# Substitutions in a nanobody designed against a bacterial DUF2470 protein

The starting design was a 114-residue nanobody set against a largely helical surface of a bacterial DUF2470 domain-containing protein.

Target: MADPLTSAVSDRICRHMNEDHADAVLVYAKVYGGATEATAATLTGITPAAMVLDVVEATGSRSLQVSFDHELQDSEDAHQTLIAMLRSARASKA

Starting nanobody: DVQLQESGGGLVQAGGSLRLSCAASGSIDRFFSMGWWRQAPGKEREFVARILLSGSTKLADSVKGRFTISIDSAENTLALQMNRLKPEDTAVYYCFAEDWGKYWGQGTQVTVSS

Structure prediction before any mutation:
Amino acid sequence: MADPLTSAVSDRICRHMNEDHADAVLVYAKVYGGATEATAATLTGITPAAMVLDVVEATGSRSLQVSFDHELQDSEDAHQTLIAMLRSARASKA
Amino acid sequence: DVQLQESGGGLVQAGGSLRLSCAASGSIDRFFSMGWWRQAPGKEREFVARILLSGSTKLADSVKGRFTISIDSAENTLALQMNRLKPEDTAVYYCFAEDWGKYWGQGTQVTVSS
Repeated sequence: MADPLTSAVSDRICRHMNEDHADAVLVYAKVYGGATEATAATLTGITPAAMVLDVVEATGSRSLQVSFDHELQDSEDAHQTLIAMLRSARASKA
Repeated sequence: DVQLQESGGGLVQAGGSLRLSCAASGSIDRFFSMGWWRQAPGKEREFVARILLSGSTKLADSVKGRFTISIDSAENTLALQMNRLKPEDTAVYYCFAEDWGKYWGQGTQVTVSS
């Protein structure tokens, strides 16, 4: 079932990703966020336009934002987009 | 509904090799990750290897340099190449996949004789 992207839905997605897919969160930070030297990352929020991450680097922690390539319509779109970004990261090593 | 089916287990002498495969009922591109866990008699299930859809991999320290995990998108399969097998690698090996849920295979027995 698709839900609007409220703050409660954002928190649920973030919790799931951080608990179960922390290695994927690090990929988003390194590949899309440019934090190539990060050793850990935490997803702190999702809006229709972007995800917000806290990253850990040798110099300390910092926040960064990664824009989506479209405005997320609902929770199902967010679910599919997060998986698709991993798929694209394989193709784009940038 | 996701179904995972392992194959390739068996009996092998120490120093030998085996290749495990895991077939998924749907496209494996739907998952954040796939991987392998194993359980030896009297022990808890332990992590062996994980591959993200991005291609990034992680292996348990006990298998680094000996095991390789890969995805073959054309065959729609996950593979685990196990080289230089040791008796302590004896276990039931489970295929594991995650999207927004978690899915386990039924397991395949690997037995390494000394």

Numbering is sequential along each chain and follows no antibody scheme. Every structure and outcome described here was computed, and none was measured.

Phe32 of CDR1 and Trp100 of CDR3 lay on a mostly hydrophobic patch around the target's Met17 and Leu82, while Glu98 rested against the target's His21. In CDR2, Leu52, Leu53 and Ser54 covered target residues Asp23, Ala24, Val27, Leu86 and Arg87. Salt bridges joined the binder's Asp29, Arg50 and Lys102 to the target's Arg90, Asp23 and Asp20, respectively. Each variant was made from the working design, the best so far, and compared with it.

## 1. R30I and D99N

With R30I in CDR1 and D99N in CDR3, the modelled interface improved, and this variant became the working design. Ile30 only grazed the target's Ile83, as the arginine had. Asp99 had made little contact, whereas Asn99 formed backbone hydrogen bonds with the target's His16 and His21. A neutral residue may have let the loop settle closer, although neither substitution was tested alone.

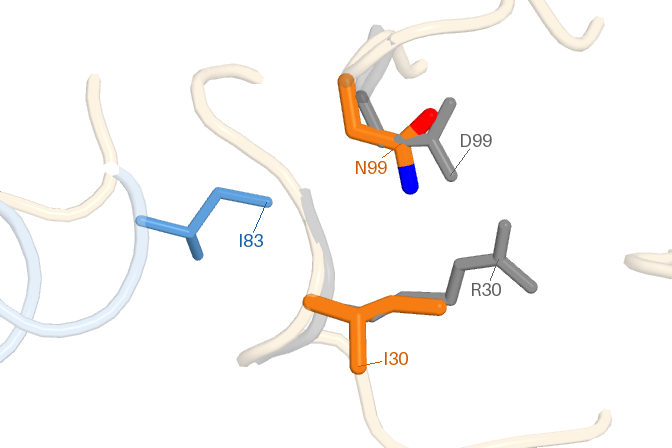
R30I and D99N, with old side chains in gray, new ones in orange and the target's Ile83 in blue. Throughout, dashed lines are the polar contacts of just the one model drawn; the text goes by what most predictions agree on, which may be fewer bonds.

## 2. D29Q and W100H

The variant carrying D29Q and W100H was expected to be a far weaker binder and was dropped. It could not be placed reliably on the target. Asp29 had engaged the target's Arg87, and Trp100 had spanned Ile13, His16, Met17, His79 and Leu82. A smaller, more polar imidazole probably could not cover that surface, though Gln29 may share the blame.

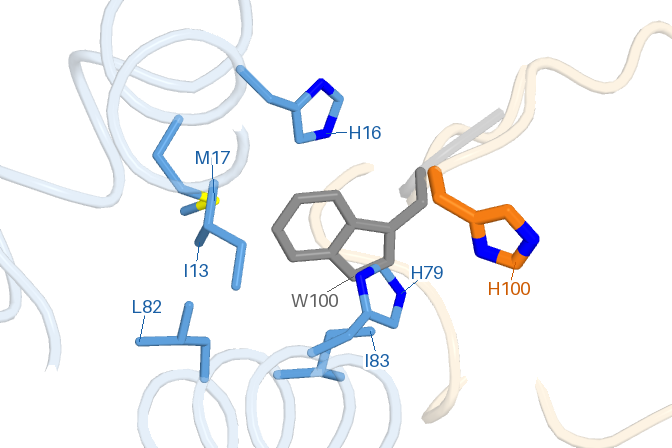
W100H beside target residues Ile13, His16, Met17, His79 and Leu82.

## 3. F32I and E98S

Together, F32I and E98S were predicted to improve binding, and both were carried forward. Ile32 kept the phenylalanine's contacts with the target's Met17, His21, Ile83 and Leu86 but fell short of Leu82. Ser98 only brushed His21, while the binder's Lys102 gained a salt bridge to Asp20. Removing a glutamate near that acidic target residue may have eased repulsion.

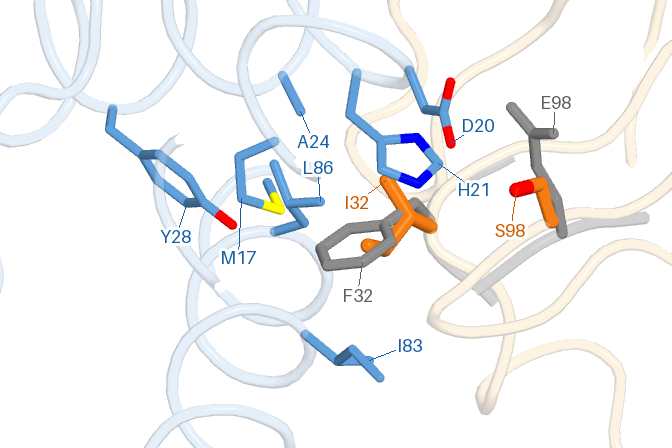
F32I and E98S with the target's Met17, Asp20, His21, Ile83 and Leu86.

## 4. L53Y and S54A

The CDR2 pair L53Y and S54A was predicted to be harmful and was not kept. Tyr53 lay along the target's Arg87 and Arg90, with a backbone hydrogen bond to the latter, but gave up the leucine's contact with Leu86. Ala54 retained Val27 and also lost Leu86. Uncovering that hydrophobic target residue plausibly outweighed the gains.

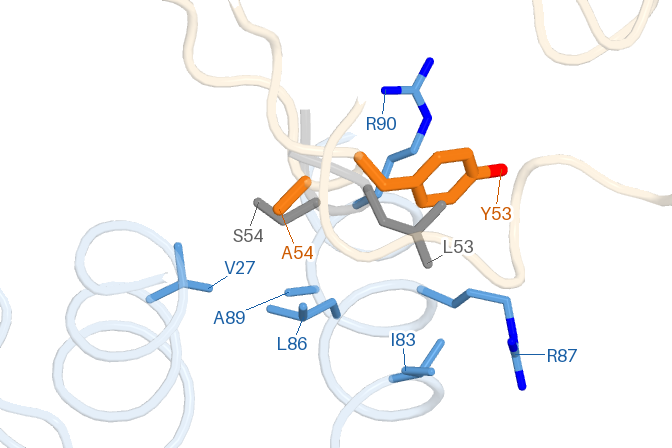
L53Y and S54A near the target's Val27, Leu86, Arg87 and Arg90.

## 5. L52F

L52F alone was expected to reduce affinity sharply, so Leu52 stayed. The leucine had fitted against the target's Asp23 and Ala24, whereas the ring shifted to His21 and Asp23. Despite new contacts from Ser56 and Trp100, the binder lost its Arg50 salt bridge, the Asp29 backbone hydrogen bond and the contact between Ser54 and the target's Leu86. The ring was apparently too bulky to fit without disturbing its neighbors.

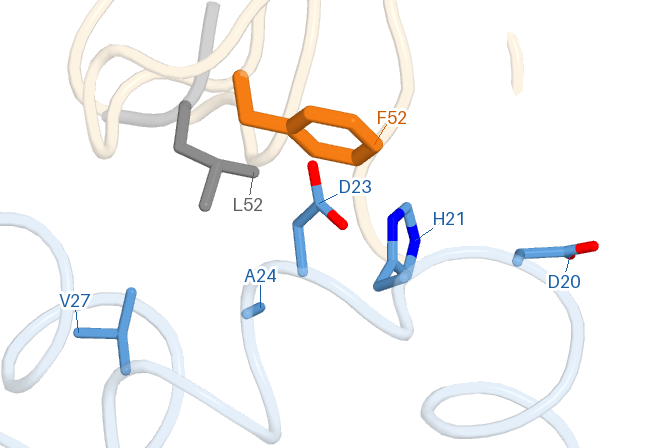
L52F beside the target's His21, Asp23 and Ala24.

## 6. S33I and S98T

The modelled interface deteriorated badly with S33I and S98T, and both were discarded. Each serine had sat at the edge of the target's His21, and the variant had no dependable binding orientation. Larger, β-branched side chains may have crowded this spot, but such light original contacts offered little explanation.

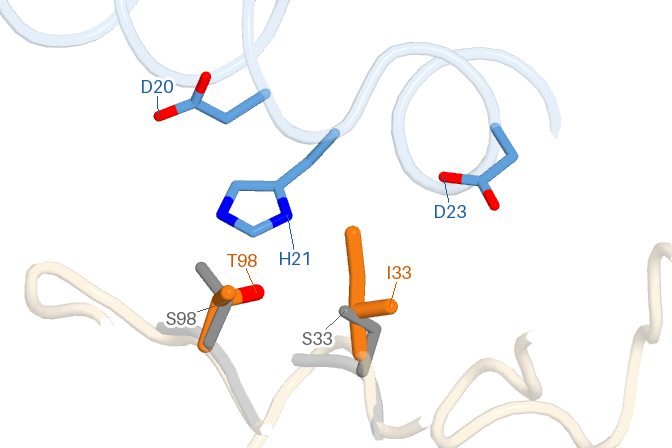
S33I and S98T laid onto the working design's pose, near the target's Asp20, His21 and Asp23.

## 7. D29L and I32F

Combining D29L with I32F was predicted to be harmless but no real help, and the working design stood. Leu29 preserved the packing and backbone hydrogen bond with the target's Arg87, neither of which needed a carboxylate. Phe32 reached the target's Leu82 again, while the binder's Leu52 slipped off Ala24. The two substitutions could have been neutral or could have offset each other.

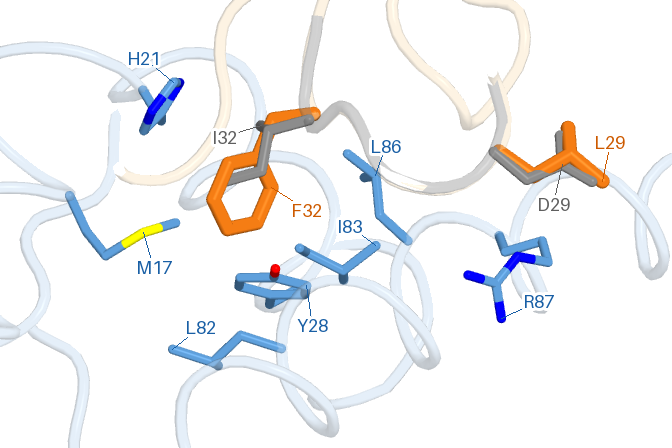
D29L and I32F with the target's Met17, His21, Leu82, Leu86 and Arg87.

## 8. L52D and L53Q

L52D with L53Q was predicted to impair binding, and the leucines were retained. Asp52 all but withdrew from the target's Asp23 and Ala24, as might be expected when like charges meet. Gln53 still lay on Leu86 and Arg87, though an amide is probably a poorer partner for leucine. The binder's Ile32 also lost touch with Leu86.

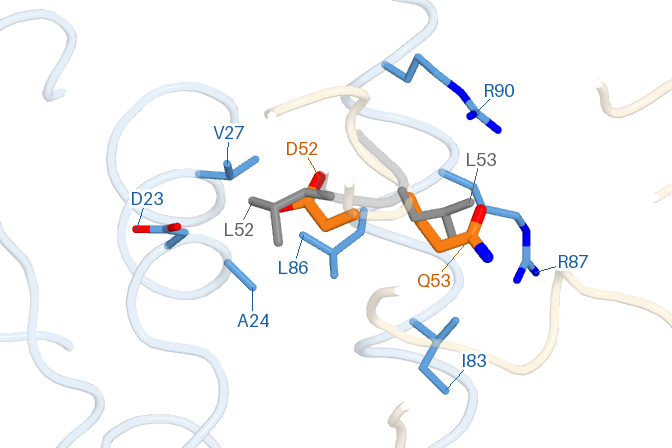
L52D and L53Q facing the target's Asp23, Ala24, Leu86 and Arg87.

## 9. S56G and N99R

A much weaker binder was expected from S56G and N99R, and neither was adopted. Gly56 lost only a glancing contact with the target's Val27, and Arg99 maintained the backbone hydrogen bonds to His16 and His21. Trp100 even gained a hydrogen bond to the target's His79. The contacts did not account for so large a decline.

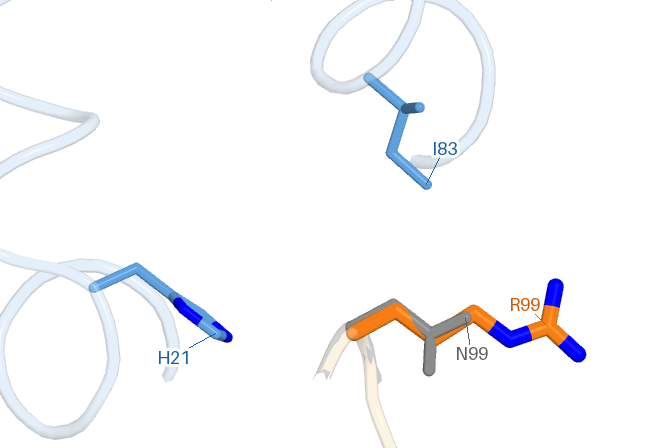
N99R with the target's His21 and Ile83.

## 10. R50L and G55S

R50L and G55S left predicted binding essentially unchanged and were not taken up. Leu50 could not form the arginine's salt bridge with the target's Asp23, while Ser55 met the target's Lys93 where glycine had only skimmed Arg90. Either the salt bridge was worth little or the new contact compensated for it.

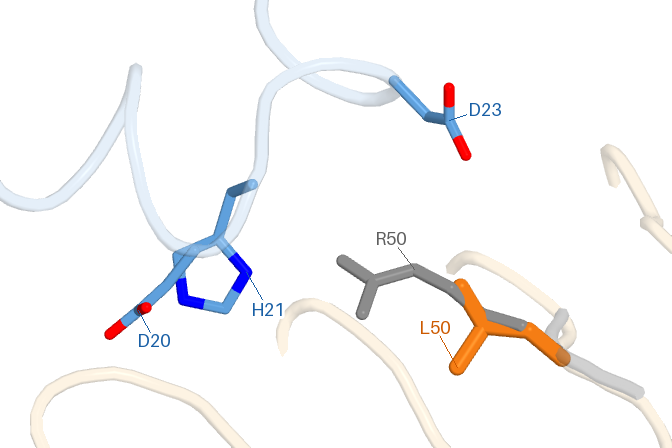
R50L near the target's Asp20, His21 and Asp23.

## 11. W100N and K102H

In CDR3, W100N and K102H were predicted to be very harmful and were rejected. No reliable complex emerged. Asparagine offered little to replace the indole's broad contact around the target's Met17 and Leu82, and a mostly neutral histidine was unlikely to sustain the lysine's salt bridge to Asp20. Either loss could have mattered.

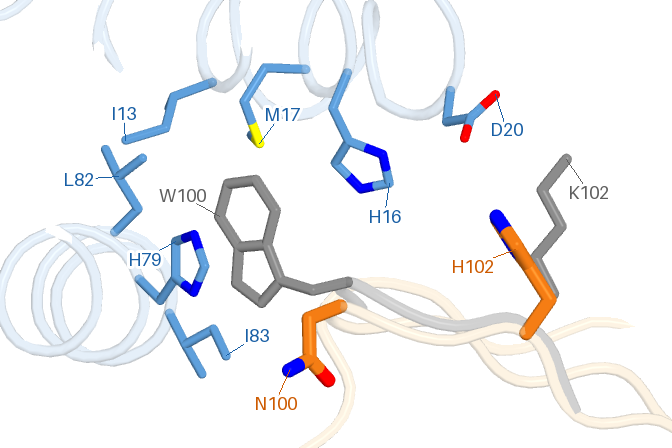
W100N and K102H laid onto the working design's pose, by the target's Met17, Asp20, His79 and Leu82.

## 12. L53A and W100T

Predicted affinity fell steeply with L53A and W100T, so the working design was retained. The variant's position on the target was uncertain. Shortening both side chains presumably stripped hydrophobic cover from two places at once, the target's Leu86 under CDR2 and the patch from Ile13 to Leu82 under CDR3.

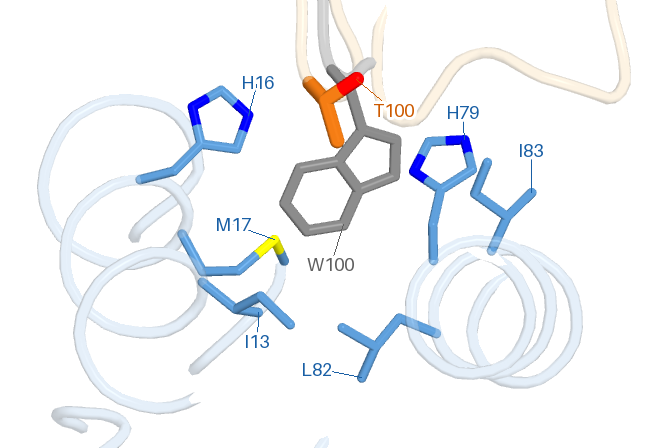
W100T opposite the target's Ile13, His16, Met17, His79 and Leu82.

## 13. I32F

I32F on its own was expected to enhance affinity and entered the working design. The ring regained the target's Leu82 while holding Met17, His21, Ile83 and Leu86, and apparently filled this site better than isoleucine, even though the binder's Leu52 lost Ala24. In hindsight, this pointed to E98S as the helpful substitution in variant 3, and suggested that D29L had cancelled the phenylalanine's benefit in variant 7.

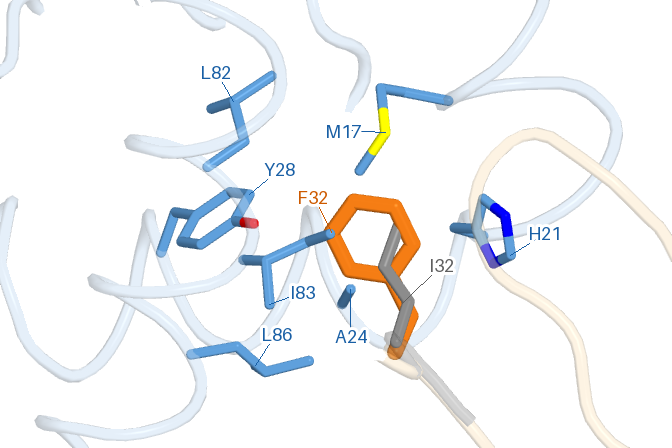
I32F among the target's Met17, His21, Leu82, Ile83 and Leu86.

## 14. G55Q and W100V

G55Q and W100V were predicted to impair binding severely and were set aside. The nanobody found no convincing placement. Valine is hydrophobic but probably too short to bridge the target's Ile13, Met17 and Leu82 as tryptophan had. Gly55 had made scant contact with the target's Arg90, though replacing it could have strained the CDR2 turn.

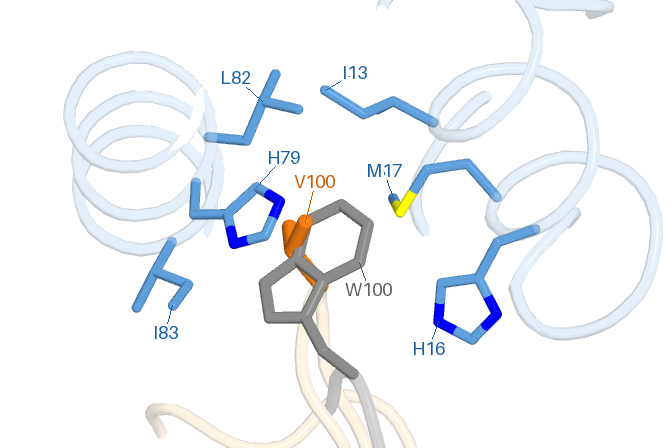
W100V with the target's Ile13, His16, Met17, His79 and Leu82.

## 15. R50M and S54A

With R50M and S54A the modelled interface deteriorated, and the working design was left as it was. Met50 lost the arginine's salt bridge and packing with the target's Asp23, although the binder's Lys58 took over the pairing. Ala54 held the target's Leu86 and added Val27, so the contacts gave no clear cause. Both variants containing S54A had fared worse, but neither isolated it.

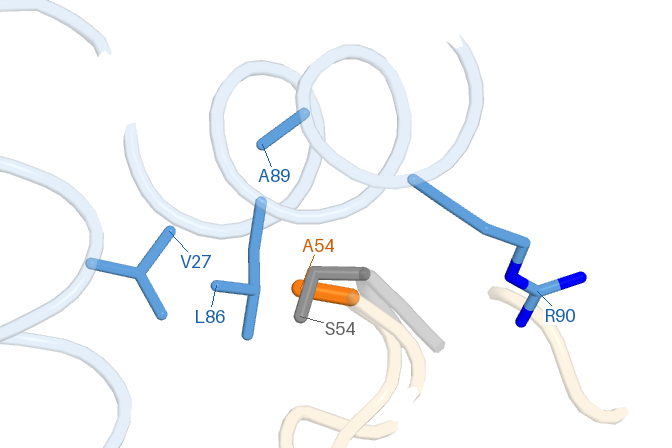
S54A near the target's Val27, Leu86, Ala89 and Arg90.

## 16. L52Y and L53D

The L52Y and L53D variant was expected to be a far weaker binder and was not kept. Its binding mode could not be established. Tyr52 brought an aromatic ring to the site by the target's Asp23 where phenylalanine had fared badly. Asp53 replaced a leucine that had covered the target's Leu86, and the nearby Arg87 and Arg90 apparently could not make up for these changes.

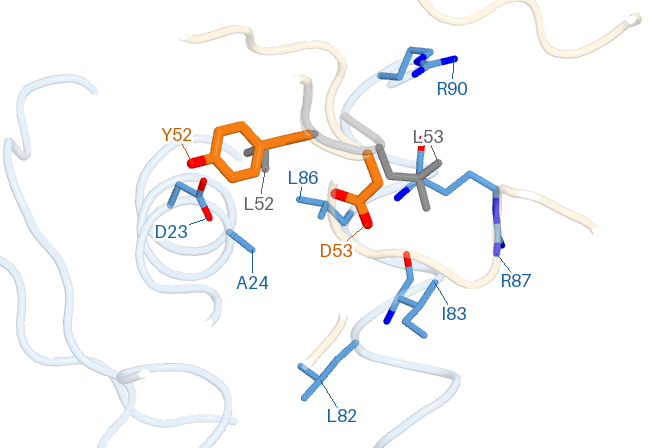
L52Y and L53D laid onto the working design's pose, by the target's Asp23, Ala24, Leu86, Arg87 and Arg90.

## What this target wants from a binder

The best design was variant 13, which differed from the start by R30I, E98S and D99N. It had a confidently modelled interface and was expected to be a much stronger binder than the starting nanobody.

Final nanobody: DVQLQESGGGLVQAGGSLRLSCAASGSIDIFFSMGWWRQAPGKEREFVARILLSGSTKLADSVKGRFTISIDSAENTLALQMNRLKPEDTAVYYCFASNWGKYWGQGTQVTVSS

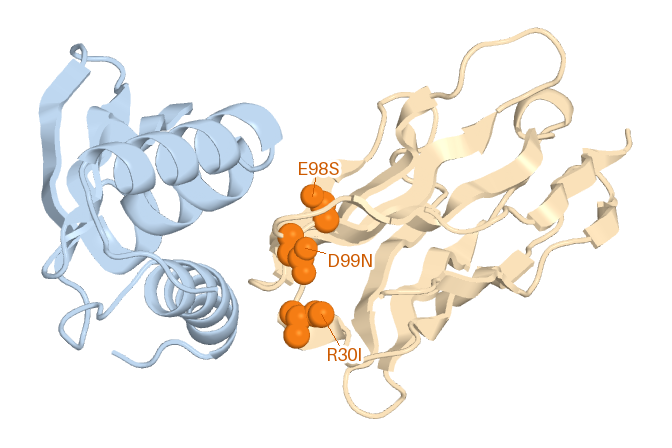
The whole final complex, with the target in pale blue, the binder in pale orange and side chains that differ from the start as orange spheres.

The predictions favored large aromatic residues over the target's hydrophobic patch around Met17 and Leu82. Phe32 outperformed isoleucine, and every variant lacking Trp100 lost a reliable pose, although each also carried another substitution. Around the tryptophan, they favored small, neutral Ser98, Asn99 with its backbone bonds to the target's His16 and His21, and Lys102 facing Asp20.

In CDR2, the models preferred leucine at both 52 and 53, the latter covering the target's Leu86 together with Ser54. Asp29 by the target's Arg87 seemed worth keeping, while the case for Arg50 opposite Asp23 was less firm. The predictions argued against an aromatic ring at 52, a smaller residue at 100, and acidic side chains close to the target's Asp20 and Asp23.